Scientist: The target is dihydroorotate dehydrogenase from Ignicoccus, with this sequence: MIIISTLPNREDAKKIARTLVEKRLVACAWVLGEIQSFYIWKDQLQEDEETVLVLKVPKEKASEAINELRNLHPYEVPEIIAVEADYVLPEYLKWAKEVCEK

The starting nanobody, numbered sequentially along its chain, is: EVQLVESGGGLVQPGGSLRLSCVGSGRASRFRAMGWYRQAPGQEPEFLARIYGKDVTFYADSVKGRFTISRDLAKSTVYLQMDYLKPEDTAVYYCNAYTGRRAGQAWGQGTQVTVSS

Computed backbone of the complex, before any changes:
């Protein structure tokens, strides 16, 4: 599973990434640099700078990882989108499952 | 509407301690992360600490080891314990929360902390 979220800044994203990996809820986390986001909130166009967080997690841990991400997330209505992978290199998948089972 | 109210500021001698509180009303109890900032006259606001969820915390280097952020989720209250206070800690202290996406933020009106002899 790949879980995608956005955060208000790089430091929040790094703190959350570190926390989720340390808890072994995710195998790996990327913090991708600043993006520009465009969306409607309360009928007004918003233009924000945000930081992308990408989590790689075995399917068996995905619900737990999403729940903890929601609990840590600074936004009231956070973006959290999960995508299932069609293919994962077997050796990578084995490693990912092992680190999340400890 | 979301309102945040800080309290617990005051005058304290160097080396002393204070505990600030931030009480939320309205939708504040739904916030997941809360932060503390301070601003001295003529200065830009300075980030101090943030608490994520129940007990995951992050501190600015300037206050690490002296300040402790905590919360009581049931009371919609966030605390800042400030120990070993110095004259340079003198400022107005604000709590802050996001109220949706980044563009929506709630700020309190501030509580004055003065550290002097």
């Amino acid at each position: 599973m790949i879980i995608i979220s956005t955060l208000p800044n790089r430091e929040d994203a790094k703190k959350i990434a570190r926390t989720l990996v340390e808890k072994r809820l995710v195998a790996c986390a990327w913090v991708l640099g600043e993006i520009q986001s465009f969306y409607i909130w309360k009928d007004q166009l918003q233009e924000d700078e945000e930081t992308v967080l990408v989590l790689k997690v075995p399917k068996e841990k995905a619900s737990e990882a999403i729940n903890e991400l929601r609990n840590l997330h600074p936004y009231e209505v956070p973006e959290i989108i999960a995508v299932e992978a069609d293919y994962v290199l077997p050796e990578y998948l084995k490693w990912a499952k092992e680190v999340c089972e400890k | 509407e979301v309102q945040l109210v800080e309290s617990g500021g005051g005058l304290v001698q160097p080396g002393g301690s204070l505990r600030l509180s931030c009480v939320g009303s309205g939708r504040a109890s739904r916030f997941r992360a809360m932060g503390w900032y301070r601003q001295a006259p003529g200065q830009e606001p300075e980030f101090l600490a943030r608490i994520y969820g129940k007990d995951v915390t992050f501190y600015a280097d300037s206050v690490k080891g002296r300040f402790t952020i905590s919360r009581d989720l049931a009371k919609s209250t966030v605390y800042l314990q400030m120990d070993y206070l110095k004259p340079e800690d003198t400022a107005v202290y604000y709590c802050n929360a996001y109220t949706g996406r980044r563009a929506g933020q709630a700020w309190g009106q501030g509580t004055q902390v003065t550290v002097s002899s």

Colleague: All structures and outcomes here are computed predictions, not laboratory measurements.

Scientist: What does Tyr98→Gly/Arg101→Gln do in the binder's CDR3?

Colleague: Predicted affinity falls sharply. In the parent sequence, Tyr98 rests against target Pro8, Pro74 and Tyr75, while Arg101 lies against target Tyr39 and forms a salt bridge with Glu50. The mutant has no reliable pose. Losing either the ring or the charge could matter, and neither substitution is kept.

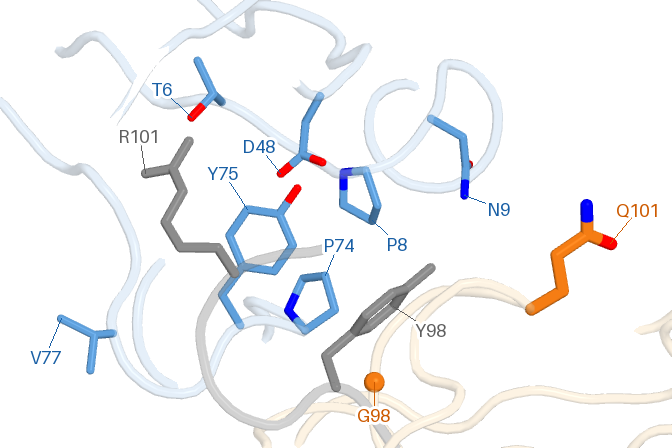
Tyr98→Gly/Arg101→Gln is laid onto the parent pose, with old side chains gray, new ones orange and target residues, including Pro8, Pro74 and Tyr75, blue. These views use one predicted model apiece and draw its polar contacts as dashes; some don't hold up in repeat predictions, and the text doesn't count them.

Scientist: How about Ala33→Tyr/Val56→Leu, in CDR1 and CDR2?

Colleague: The pair is strongly disfavored by the calculation. Ala33 originally touches target Pro74, and Val56 meets the target's helical Thr19 and Leu72. Larger side chains may crowd these spots, but the mutant cannot be placed with confidence, so that remains an inference.

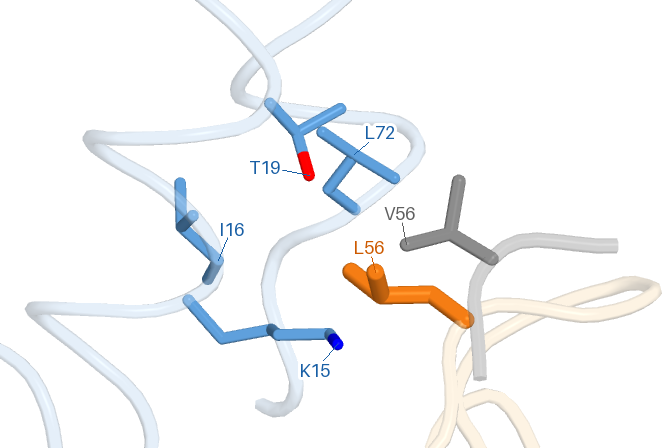
Val56→Leu is shown with target Lys15, Ile16, Thr19 and Leu72.

Scientist: And Gly100→Val in CDR3?

Colleague: Predicted affinity is essentially unchanged, so the parent sequence stays. Gly100 makes a backbone-to-backbone hydrogen bond with target Glu76. Valine bonds to the backbone of target Val77 instead and packs against it and Trp41, while binder Thr99 takes over the Glu76 bond. The loop seems to accommodate the side chain without net benefit.

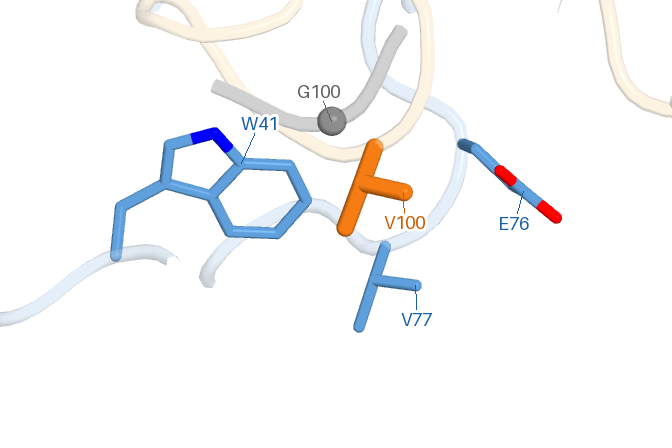
Gly100→Val appears beside target Trp41, Glu76 and Val77.

Scientist: What happens with Gly53→Pro/Tyr98→Met?

Colleague: There is a large predicted loss, with no dependable pose. Gly53 in CDR2 normally hydrogen-bonds to the backbone of target Asn71. Proline restricts the backbone and lacks an amide hydrogen, while methionine cannot reproduce the flat ring that Tyr98 sets against target Pro8, Pro74 and Tyr75. Either substitution could be responsible.

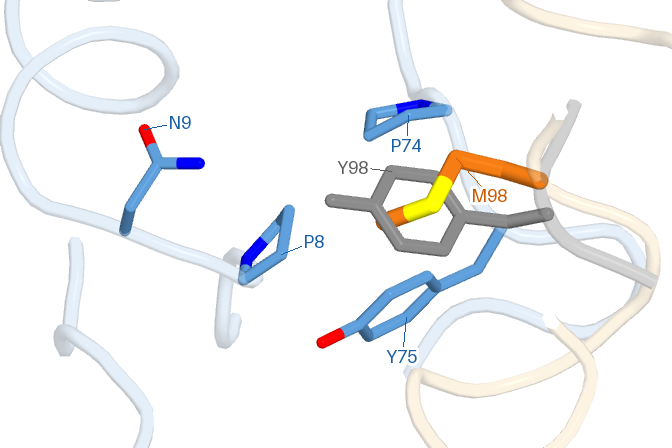
Tyr98→Met is drawn with target Pro8, Asn9, Pro74 and Tyr75.

Scientist: What about Tyr52→Trp on its own, in CDR2?

Colleague: Predicted affinity decreases. Tyr52 hydrogen-bonds to target Asp12 and nestles against Asp12, Lys15, Ile16 and Leu72, all in helices. Tryptophan is still aromatic, but it is bulkier and lacks the hydroxyl, which may spoil that fit. Its own placement is uncertain.

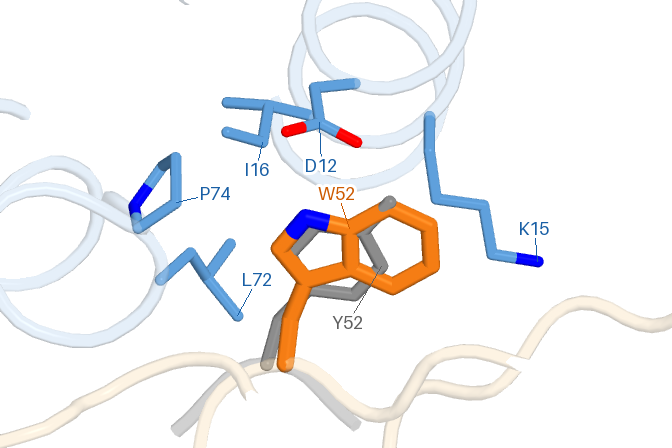
Tyr52→Trp is shown among target Asp12, Lys15, Ile16 and Leu72.

Scientist: How does Tyr98→His/Arg101→Tyr fare?

Colleague: The modelled interface deteriorates, and no trustworthy pose emerges. Histidine offers target Pro8, Pro74 and Tyr75 a smaller, more polar ring. Tyrosine might still lie against target Tyr39, but it cannot replace the salt bridge to Glu50. Their effects cannot be separated here.

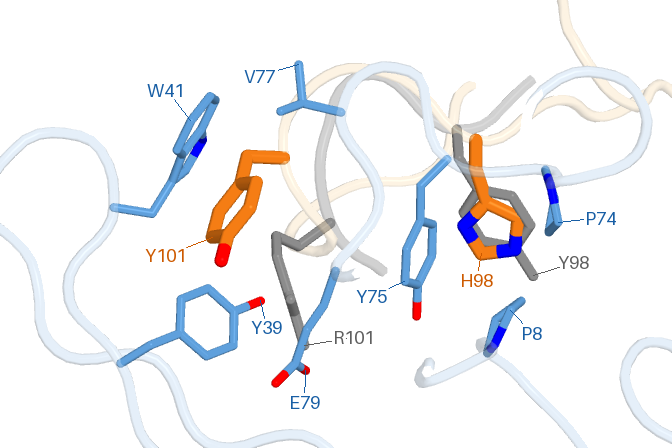
Tyr98→His/Arg101→Tyr appears with target Pro8, Tyr39, Trp41, Pro74 and Tyr75.

Scientist: What does Arg102→Lys do in CDR3?

Colleague: Predicted affinity rises sharply, and this mutant becomes the parent sequence. Like arginine, lysine hydrogen-bonds to the backbones of target Pro8 and Glu49 and packs against Pro8, Asp48 and Tyr75. The gains appear next door: binder Gly100 adds a backbone bond with target Val77, and binder Arg101 now hydrogen-bonds to target Thr6 and touches Tyr75. Lysine's smaller charged tip plausibly lets the surrounding loop settle more closely.

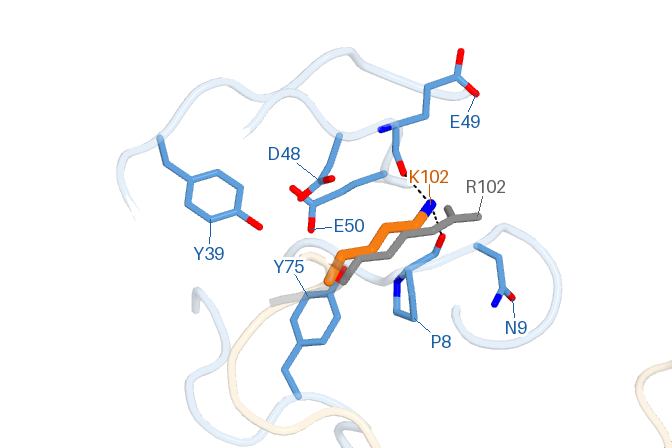
Arg102→Lys is shown with target Pro8, Asp48, Glu49 and Tyr75.

Scientist: And Tyr52→Arg on that background?

Colleague: Predicted affinity falls steeply. Arginine could in principle pair with target Asp12, but it gives up the ring against Ile16 and Leu72 and may bring positive charge near Lys15. With no reliable pose, these are only chemical expectations.

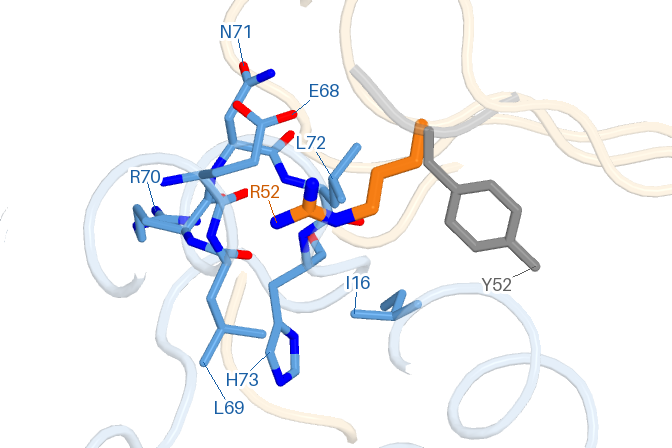
Tyr52→Arg is laid onto the parent pose, with target Ile16, Glu68, Asn71 and Leu72.

Scientist: What about Tyr52→Phe/Gly100→Ser?

Colleague: The calculation strongly disfavors it. Phenylalanine preserves tyrosine's packing but loses the hydrogen bond to target Asp12. Ser100 touches target Trp41 and lacks glycine's backbone bonds to Glu76 and Val77. Binder Arg101 also loses its bond to target Thr6 and a salt bridge to Glu79. Both regions shed polar contacts, so the missing hydroxyl cannot take all the blame.

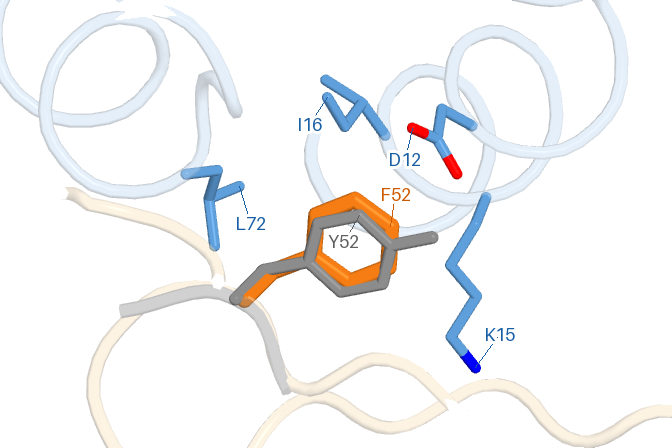
Tyr52→Phe is drawn beside target Asp12, Lys15, Ile16 and Leu72.

Scientist: How does Thr99→Phe/Gly100→Asn in CDR3 compare?

Colleague: The modelled interface deteriorates greatly. Thr99 only grazes target Trp41 and Glu76, whereas phenylalanine packs against both and takes over the backbone bonds to Glu76 and Val77 from position 100. Asn100 leans on Trp41. Meanwhile, binder Arg101 loses target Thr6, and binder Lys102 loses target Tyr75. The shifted backbone pairing may cost more than the new packing returns.

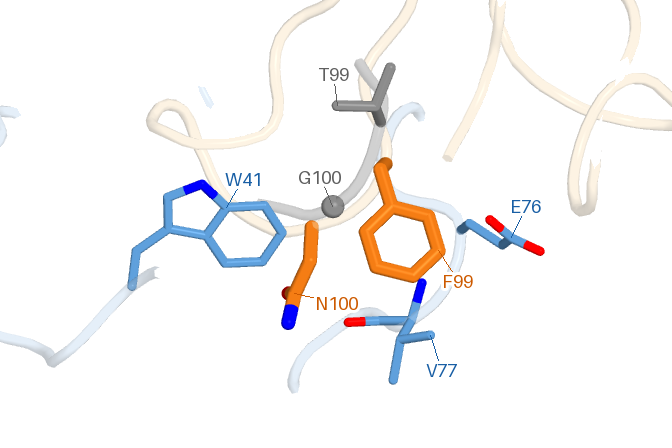
Thr99→Phe/Gly100→Asn is shown with target Trp41, Glu76 and Val77.

Scientist: And Ala33→Pro/Tyr98→Arg?

Colleague: That gives a large predicted loss. Both original residues touch target Pro74, and Tyr98 also covers Pro8 and Tyr75. Proline may distort CDR1, and arginine may suit this ring-rich patch poorly, but the mutant's pose is too uncertain to tell.

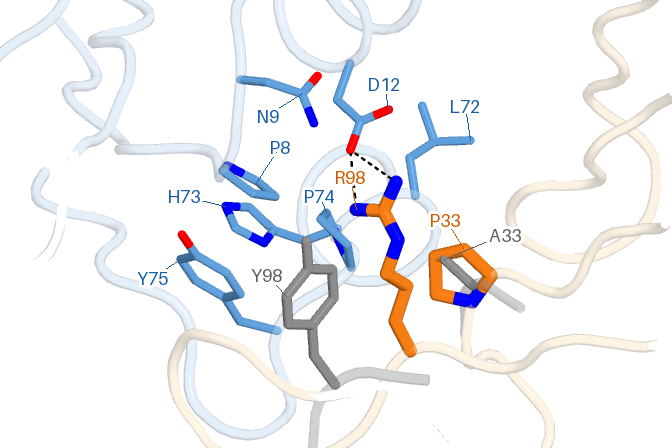
Ala33→Pro/Tyr98→Arg appears near target Pro8, Pro74 and Tyr75.

Scientist: What happens with Arg101→Phe alone?

Colleague: Predicted affinity decreases markedly. Phenylalanine packs against target Tyr39, Trp41 and Val77, but cannot make arginine's hydrogen bond to Thr6 or its salt bridges to Glu50 and Glu79. Binder Lys102 turns to those glutamates and Tyr39, abandoning target Pro8 and Asp48. This suggests that the acidic site draws in a positive charge, even at the expense of neighboring contacts.

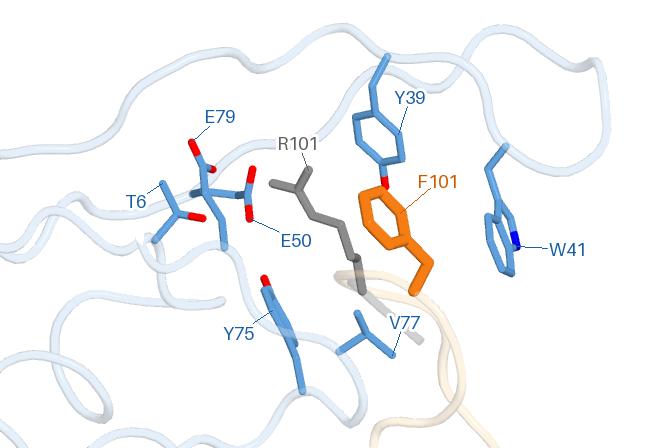
Arg101→Phe is shown among target Thr6, Tyr39, Trp41, Glu50 and Glu79.

Scientist: What about Arg27→His/Ala103→His, in CDR1 and CDR3?

Colleague: The pair is disfavored by the calculation. Arg27 forms a salt bridge with target Glu76, whereas His27 finds no lasting partner. Ala103 bonds through its backbone to target Tyr39 and touches Tyr39, Trp41 and Gln46. His103 retains only the Gln46 packing, adding hydrogen bonds to target Gln46 and Asp48. Binder Arg32 gains contact with target His73, but binder Gly100 loses its bond to target Val77. The additions apparently fail to cover the losses.

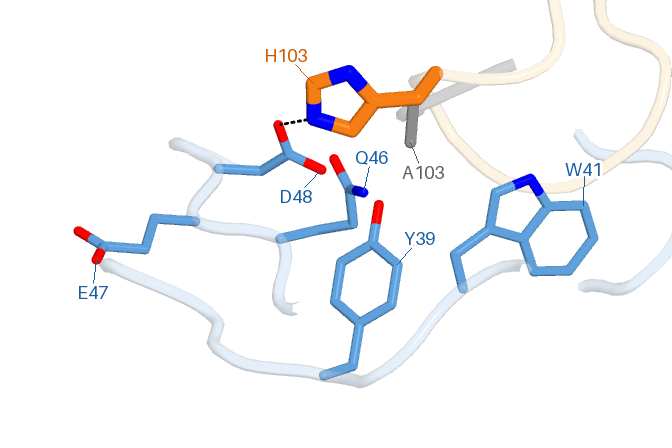
Ala103→His is drawn with target Tyr39, Trp41, Gln46 and Asp48.

Scientist: How does Met34→Val/Phe58→Leu fare?

Colleague: Predicted affinity increases, and both substitutions join Lys102 in the parent sequence. Position 34 in CDR1 has no persistent target contact before or after. In CDR2, Phe58 touches target Glu11 and Lys15, while leucine touches only Glu11. These contacts do not explain the gain, and neither substitution can be credited alone.

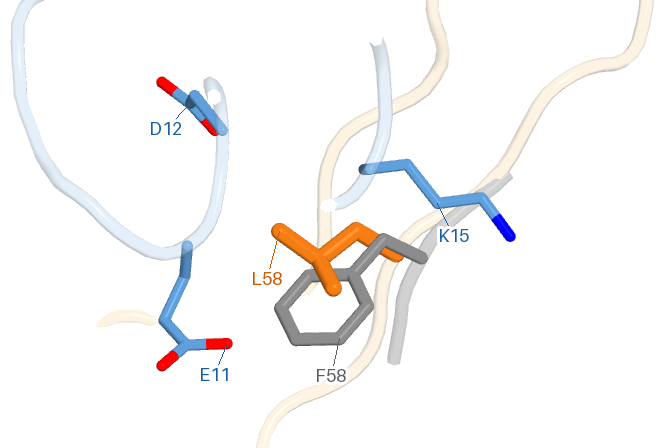
Phe58→Leu appears beside target Glu11, Asp12 and Lys15.

Scientist: And Arg32→Thr/Gly100→Ser?

Colleague: The result is a predicted loss. Threonine in CDR1 removes a positive charge near target Arg70, keeps contact with Asn71 and bonds to the backbone of His73, which all looks helpful. However, Ser100 again trades backbone bonds with target Glu76 and Val77 for contact with Trp41. Binder Thr99 picks up the Glu76 bond, but binder Arg101 again loses target Thr6 and Glu79. The repetition points toward serine, although no mutant isolates it.

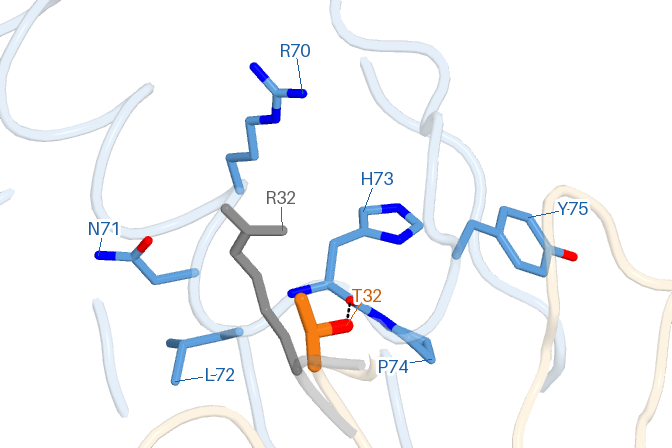
Arg32→Thr is shown with target Arg70, Asn71 and His73.

Scientist: What does Arg27→Ser/Tyr52→Asn do?

Colleague: Predicted affinity falls a long way. Serine loses the salt bridge to target Glu76. Asparagine touches target Leu72 and bonds to its backbone, but gives up tyrosine's contacts with Asp12, Lys15 and Ile16. Binder Lys54 gains a salt bridge to target Glu68 and contact with Asn71, and binder Leu58 reaches target Asp12, evidently without compensating.

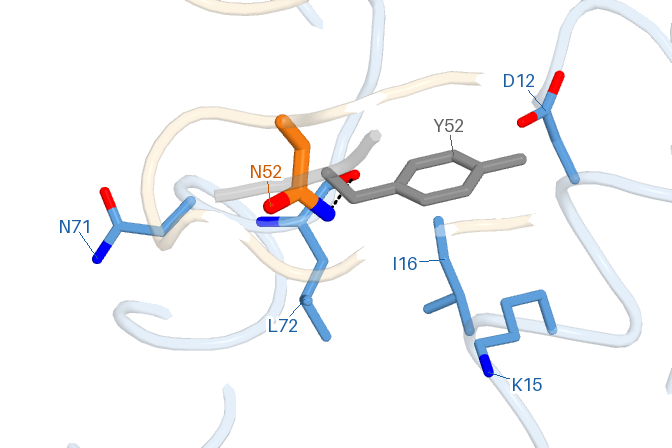
Tyr52→Asn is drawn among target Asp12, Lys15, Ile16 and Leu72.

Scientist: What about Lys102→Phe?

Colleague: The modelled interface deteriorates severely, so lysine stays. The phenyl ring cannot donate hydrogen bonds to the backbones of target Pro8 and Glu49, and it lies against Tyr39 instead of Pro8, Asp48 and Tyr75. Binder Gly100 loses its bond to target Glu76, and binder Leu58 leaves target Glu11. Binder Arg32 also moves away from target Arg70, suggesting a wider shift in the pose.

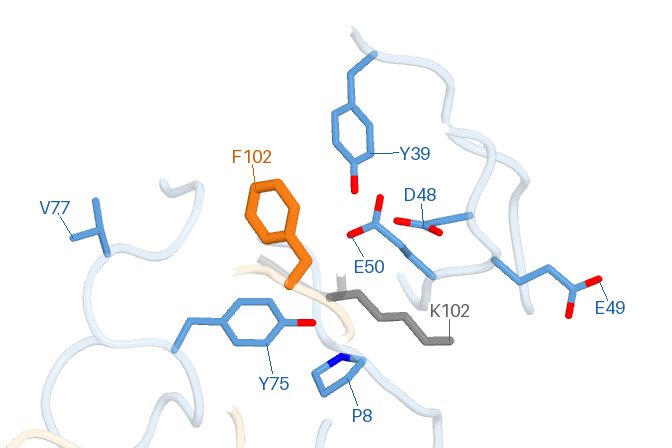
Lys102→Phe appears with target Pro8, Tyr39, Asp48, Glu49 and Tyr75.

Scientist: Which design comes out best overall?

Colleague: The one carrying Met34→Val/Phe58→Leu/Arg102→Lys, a large predicted gain over the start, with a confidently modelled interface. Its sequence is: EVQLVESGGGLVQPGGSLRLSCVGSGRASRFRAVGWYRQAPGQEPEFLARIYGKDVTLYADSVKGRFTISRDLAKSTVYLQMDYLKPEDTAVYYCNAYTGRKAGQAWGQGTQVTVSS

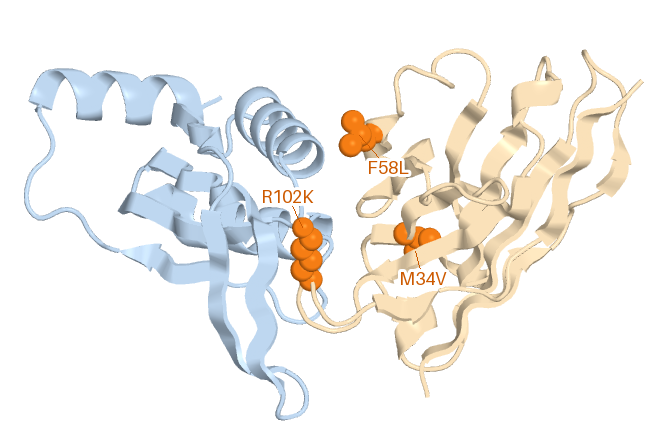
The whole final complex shows the target in pale blue and the binder in pale orange, with binder Val34, Leu58 and Lys102 as orange spheres.

Scientist: So what does this target want from a binder?

Colleague: The predictions favor a closely fitted, positively charged CDR3. That means arginine at 101 for target Glu50, Glu79 and Thr6, and lysine at 102 for the backbones of target Pro8 and Glu49. Glycine at 100 pairs with the backbone of target Glu76 and Val77, although valine is tolerated in the starting background. In CDR2, they favor tyrosine at 52, which both packs against the target's helices and hydrogen-bonds to its Asp12.

They also support keeping binder Tyr98 and a small Ala33 against target Pro74, and binder Arg27 near target Glu76, though that evidence comes only from paired substitutions. Binder Val34 and Leu58 are favored together. The calculation disfavors replacing Tyr52, putting phenylalanine at 101 or 102, and gaining contact with target Trp41 at the cost of CDR3's hydrogen bonds and salt bridges.